User: The target is an IPExxxVDY family protein from Flavobacteriaceae.

Target sequence: MQIHSLTLDDFSSSNYSLIGIHSTVEDYRLAYFLNLHLQLNLKRSKLDIDLKRKGIDAFFSLYEFTHNTTENSWYLISNYHKNKVVGNNLSLFSESQTVTYLLPERKKVDYFLKLEGDFNSVIINQTIEKINKISQVITSYSIDTNKLKSKESLIF

Starting minibinder: MSAREEAERAYERAKSIIIKALGEEGFEELLEQYGVRQEIAFKPPEELSQDDLEFLGEMLMRMFRRYRAQ

Modelled complex:
Amino acid sequence: MQIHSLTLDDFSSSNYSLIGIHSTVEDYRLAYFLNLHLQLNLKRSKLDIDLKRKGIDAFFSLYEFTHNTTENSWYLISNYHKNKVVGNNLSLFSESQTVTYLLPERKKVDYFLKLEGDFNSVIINQTIEKINKISQVITSYSIDTNKLKSKESLIF
Amino acid sequence: MSAREEAERAYERAKSIIIKALGEEGFEELLEQYGVRQEIAFKPPEELSQDDLEFLGEMLMRMFRRYRAQ
């Protein structure tokens, strides 16, 4: 019996690699440098990744690119969202948590690069090498997704 | 001429070249696609930092050259 739509979610969540990137530049600048060094065409998605945590809505920027022939997909994802409601009592209430993280277990990572499709370890290591040559990047490395507690947040 | 004034002139020239080729709506679509429609990209040049002017000027020209080469 064919299962209607369940296979899409399962395959998306199980067939990707994740690279953590440490960089202090803005998302649009990092997207530009990644496009240049990796020969991609990341474009800003019209829809941010959204979630609600402790009653606070958070939005994380998303850039995406899919190769037409291979259908391999690249996603640049911000790991933090600063609360845009400035100057209310919320910031006083949450002094040590004024920032919402997409993956709270990886607070030091500024951006994630998610690679969906047929990417082997050689390609992943080459990608990390190229990213590390970007002068505006502090460092990058592969993240073992099996040890993540919040990985549902990477399914969009 | 200061480095900031050079950056400002280069940025304005890049905008002018692209607007002549694509029209104002085409320029806006290009900015939107690359996530630079934000307040920074639509500000008067005097509100942008020298670093922003240098970055945006270079980025706009590279995107336009890529568009034209197709």

All structures and outcomes here come from computation rather than experiment.

Binder Val36 rests against target Tyr28, Asp52 forms a salt bridge with target Arg29, and Phe55 lies across target Tyr28, Arg29, Tyr32 and Phe33. Is complex formation favoured or disfavoured by V36W+D52E+F55L?

Advisor: Strongly disfavoured, in the prediction. No reliable binding arrangement emerges, so the starting design remains the parent sequence. Leucine may cover that largely aromatic patch less well than phenylalanine, but the three effects cannot be separated.

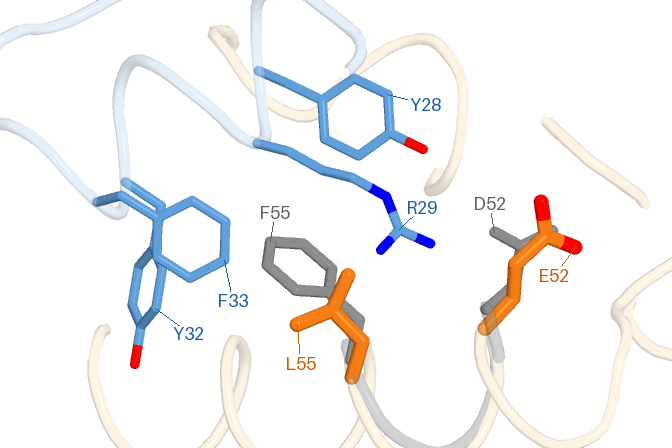
F55L and D52E overlaid on the parent's pose near target Tyr28, Arg29, Tyr32 and Phe33, with old side chains gray, new ones orange and target residues blue. Throughout, dashed lines are the polar contacts of just the one model drawn; the text counts only contacts that most of the models share.

User: Binder Glu32 grazes target Arg44, Asp51 pairs with target Arg29, and Arg62 packs against and hydrogen-bonds to target Tyr32. Does E32I+D51E+R62P lose or gain affinity relative to the parent sequence?

Advisor: It loses much of its predicted affinity and cannot be placed with confidence. Proline at 62 may disrupt the binder's fourth helix, though the other replacements could contribute.

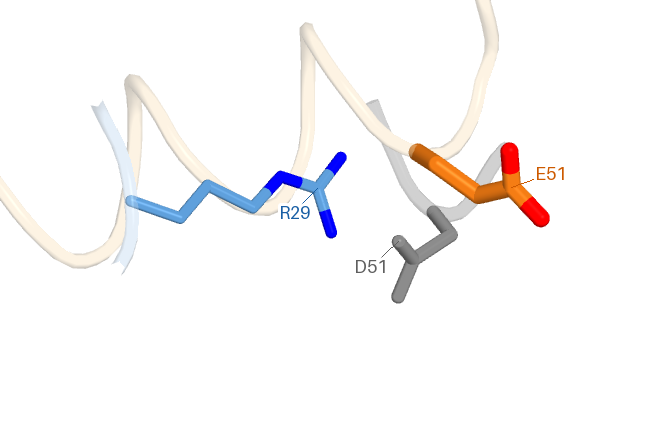
D51E beside target Arg29.

User: Binder Gly35, in a loop, brushes target Tyr28, Arg44 and Tyr63. In what direction, if any, would G35W+D51E+F55I move binding?

Advisor: Sharply downward, as modelled, with no dependable pose. Tryptophan may crowd the loop, glutamate may misalign the salt bridge, and isoleucine lacks the flat ring of binder Phe55.

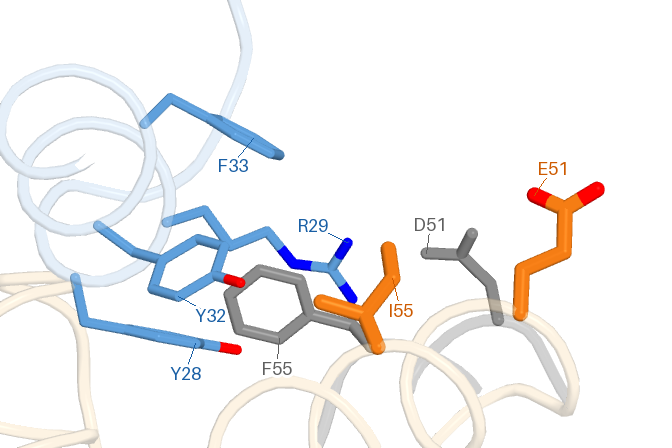
F55I and D51E overlaid on the parent's pose, with target Tyr28, Arg29, Tyr32 and Phe33.

User: Tell me whether E32S+I40A+R62E gains or loses affinity. It revisits binder Glu32 and Arg62 and shortens Ile40, a third-helix residue that just reaches target Tyr28.

Advisor: It gains predicted affinity and becomes the parent sequence. Binder Ser32 and Ala40 keep the faint contacts, while Glu62 still leans on target Tyr32 but lacks the hydrogen bond. These contacts do not explain the gain.

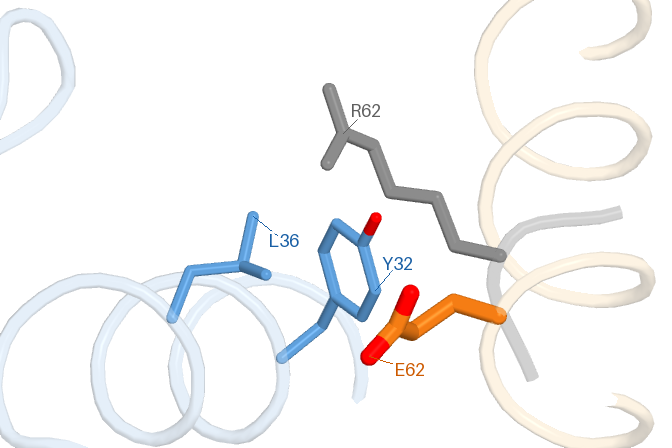
R62E with target Tyr32 and Leu36.

User: Binder Tyr34, in the second helix, hydrogen-bonds to target Asn41 and packs against both it and target Lys43. Is Y34F an improvement over the parent sequence?

Advisor: No, it is predicted to be a large step backward. Binder Phe34 only skims target Asn35, Asn41 and Leu42. A bulky ring may sit poorly at this polar site without a hydroxyl to anchor it.

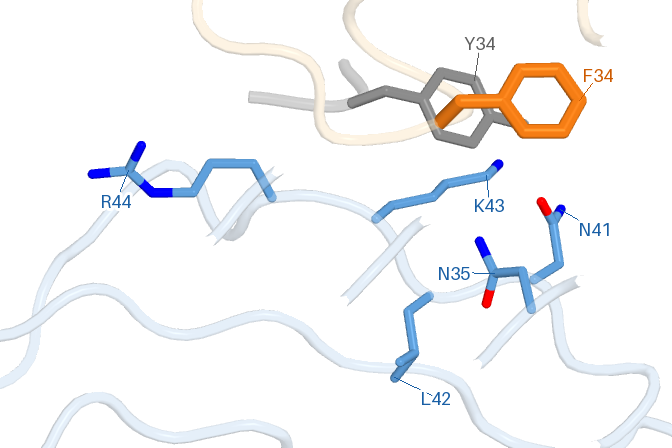
Y34F among target Asn35, Asn41, Leu42, Lys43 and Arg44.

User: Binder Gln33, also in the second helix, shares a backbone hydrogen bond with target Arg44. Is complex formation favoured or disfavoured by Q33R?

Advisor: Heavily disfavoured, by the calculation. The backbone bond survives, but binder Arg33 now presses against target Lys43. Repulsion between these positive side chains is the likely cause.

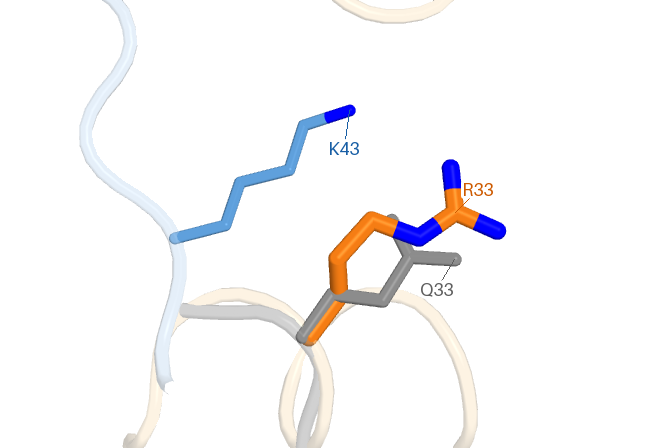
Q33R next to target Lys43.

User: D52P replaces a fourth-helix aspartate that pairs with target Arg29. Does this variant lose or gain affinity relative to the parent sequence?

Advisor: It loses a great deal of predicted affinity, and its placement becomes uncertain. Proline offers neither a negative charge nor a backbone amide hydrogen, so it may disturb the helix as well as removing the salt bridge.

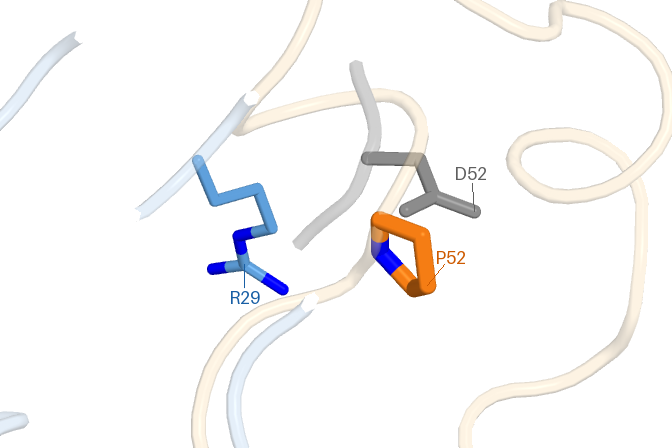
D52P beside target Arg29.

User: In what direction would G35Q+F55I+R66I move binding? Besides the loop glycine and the ring on the aromatic patch, it replaces binder Arg66, which hydrogen-bonds to the backbone of target Leu40.

Advisor: Steeply downward in the prediction, without a trustworthy complex. An isoleucine side chain can reproduce neither that hydrogen bond nor the ring's packing, although no single replacement can be blamed.

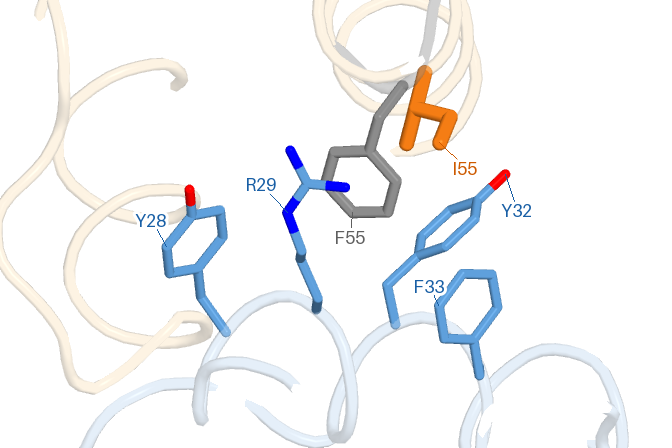
F55I superimposed on the parent's pose, with target Tyr28, Arg29, Tyr32 and Phe33.

User: Y34W+D52Q+F55L alters the binder's contacts with target Asn41, Arg29 and the aromatic patch. Tell me whether it gains or loses affinity.

Advisor: It loses predicted affinity by a wide margin, and no clear pose results. Neutral glutamine cannot form a salt bridge, while tryptophan may be too large and leucine too small for their sites.

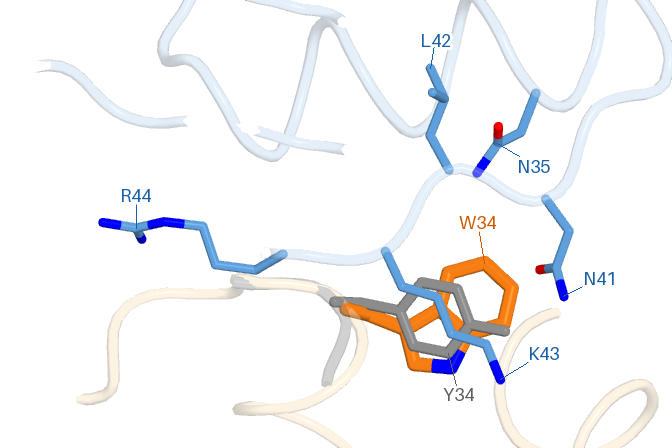
Y34W with target Asn35, Asn41, Leu42, Lys43 and Arg44.

User: Binder Arg37, in the loop, forms a salt bridge with target Glu26 and rests on target Tyr28. Is R37G+F55Y+R66V an improvement over the parent sequence?

Advisor: No, a major step backward is predicted, with the binding geometry unresolved. Glycine may loosen the loop, tyrosine may bury an unpaired hydroxyl, and valine's side chain cannot hydrogen-bond to target Leu40.

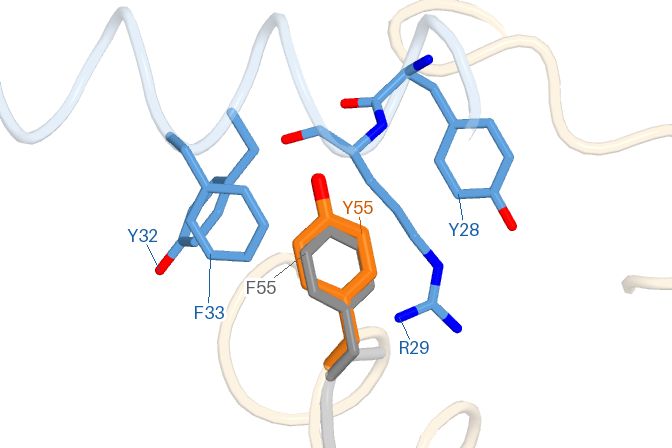
F55Y laid onto the parent's pose, near target Tyr28, Arg29, Tyr32 and Phe33.

User: Binder Ala40 has only glancing contact with target Tyr28. Is complex formation favoured or disfavoured by A40S?

Advisor: Neither; predicted formation is about the same, and the parent sequence is kept. Serine touches that ring just as lightly, suggesting that this position contributes little.

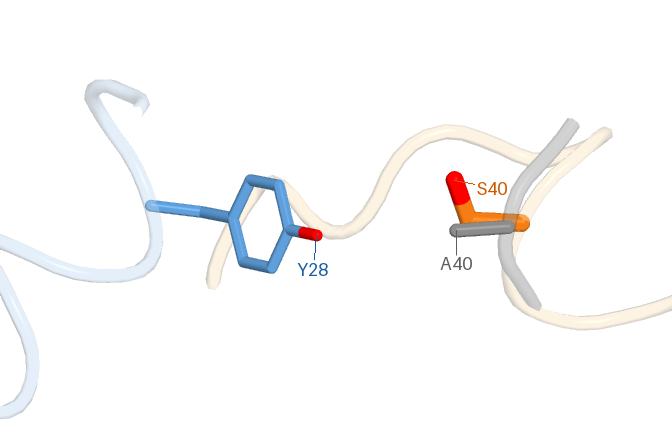
A40S near target Tyr28.

User: D51W replaces the other binder aspartate paired with target Arg29. Does it lose or gain affinity against the parent sequence?

Advisor: It suffers a large predicted loss, with no convincing pose. The charge is gone, but the greater difficulty may be fitting a bulky indole where a small polar side chain sits.

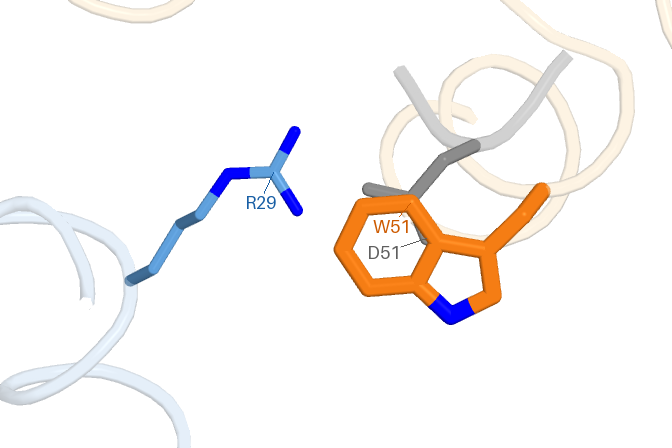
D51W beside target Arg29.

User: Binder Glu62 lies against target Tyr32. In what direction would G35W+D52E+E62Y move binding, given that it also changes the loop glycine and a partner of target Arg29?

Advisor: Far downward, as computed, and the binder has no reliable placement. All three side chains grow, so crowding is plausible, but its source is unclear.

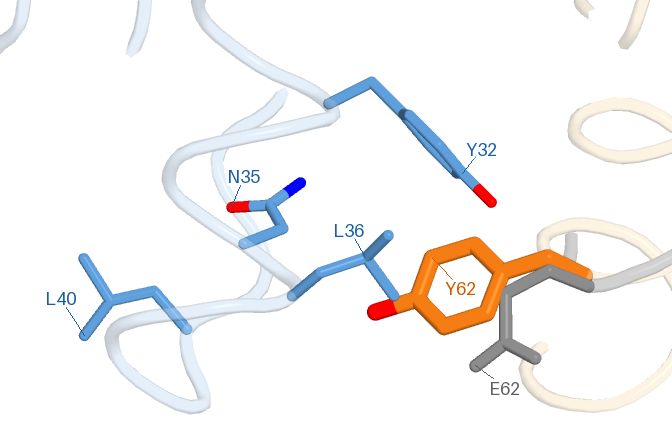
E62Y with target Tyr32, Asn35, Leu36 and Leu40.

User: R37P replaces the loop arginine that contacts target Glu26 and Tyr28. Tell me whether it gains or loses affinity.

Advisor: It gains predicted affinity and is the new parent sequence. Binder Pro37 packs against target Tyr28 without the salt bridge to target Glu26. Binder Asp51 also loses its bridge to target Arg29, and Phe55 its packing on target Tyr28. The contacts alone do not account for the gain; proline may stiffen the loop in a useful shape.

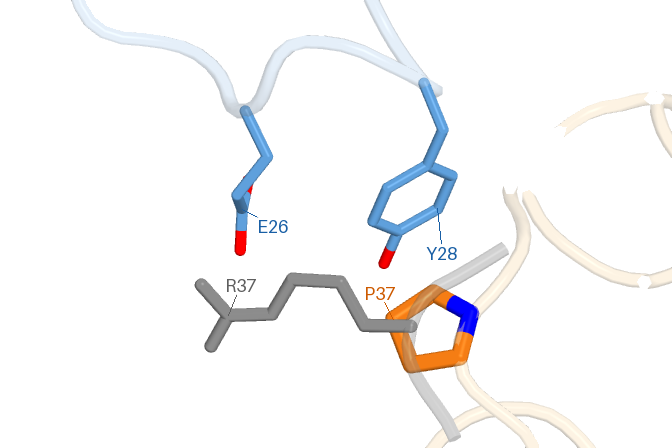
R37P with target Glu26 and Tyr28.

User: Binder Tyr34 contacts target Asn41 and Lys43, Ala40 grazes target Tyr28, and Phe42, in the third helix, makes no lasting contact. Is Y34A+A40I+F42E an improvement over the parent sequence?

Advisor: Yes, a predicted improvement, and it is carried forward. Binder Ala34 brushes target Tyr28 and Tyr63, Ile40 stays peripheral, and Glu42 finds no steady partner. Elsewhere, binder Gln33 now packs against target Lys43, and Asp51 and Phe55 regain their lost contacts, while binder Met59 stops packing against target Tyr28. Removing the ring at 34 may let the binder settle differently, but no variant isolates this.

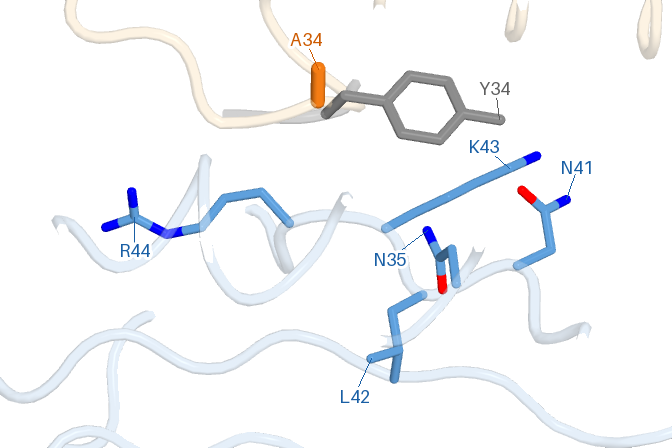
Y34A with target Asn35, Asn41, Leu42, Lys43 and Arg44.

User: Q33S+A34V+I40V changes the glutamine against target Lys43 and two residues skimming target Tyr28. Is complex formation favoured or disfavoured?

Advisor: Disfavoured in the prediction, so the parent sequence stays. Binder Ser33 keeps the backbone bond to target Arg44 but loses the packing on target Lys43, and both valines make only slight contact. Binder Glu58 also stops packing against target Tyr32. The reduced packing may explain the decline.

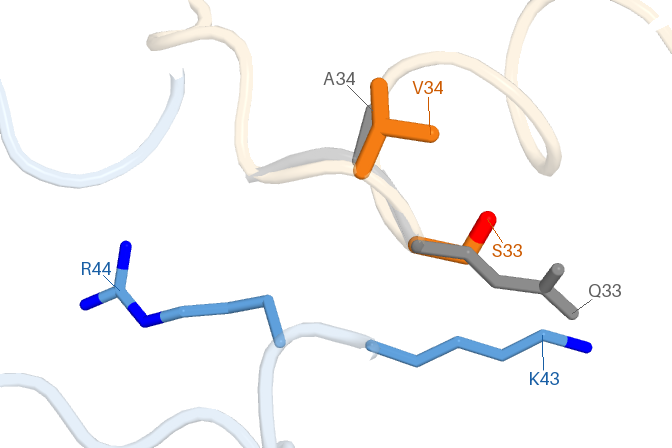
Q33S and A34V near target Lys43 and Arg44.

User: Which sequence ranks highest, and what does this target want from a binder?

Advisor: The best carries E32S+Y34A+R37P+F42E+R62E, with Ile40 restored, and is predicted to bind far better than the start, with a confidently modelled interface.

Its sequence: MSAREEAERAYERAKSIIIKALGEEGFEELLSQAGVPQEIAEKPPEELSQDDLEFLGEMLMEMFRRYRAQ

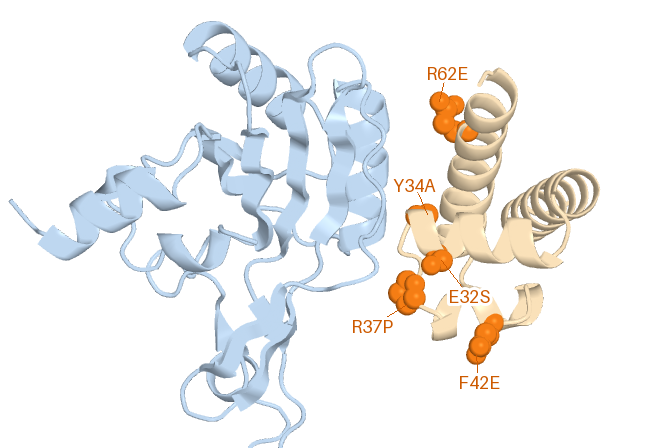
The whole complex, with the target pale blue, the binder pale orange and side chains that differ from the start as orange spheres.

The predictions favour an interface built mainly on the binder's fourth helix. There, Asp51 and Asp52 supply short acidic side chains for target Arg29, and Phe55 spans target Tyr28, Arg29, Tyr32 and Phe33. Every variant replacing that phenylalanine fares far worse, though always with other replacements alongside. Binder Glu58, Met59 and Glu62 pack around target Tyr32, with Glu58 adding a hydrogen bond, and binder Arg66 bonds to the backbone of target Leu40.

In the binder's loop, they favour compact, nonpolar Val36 and Pro37 against target Tyr28, with Gly35 retained. Neutral binder Gln33 suits target Lys43 while its backbone bonds to target Arg44. Binder position 34 accommodates tyrosine or, in the best combination, alanine, and position 40 appears tolerant.

The predictions argue against a positive charge at binder position 33, phenylalanine at 34, tryptophan at 51 and proline in the fourth helix.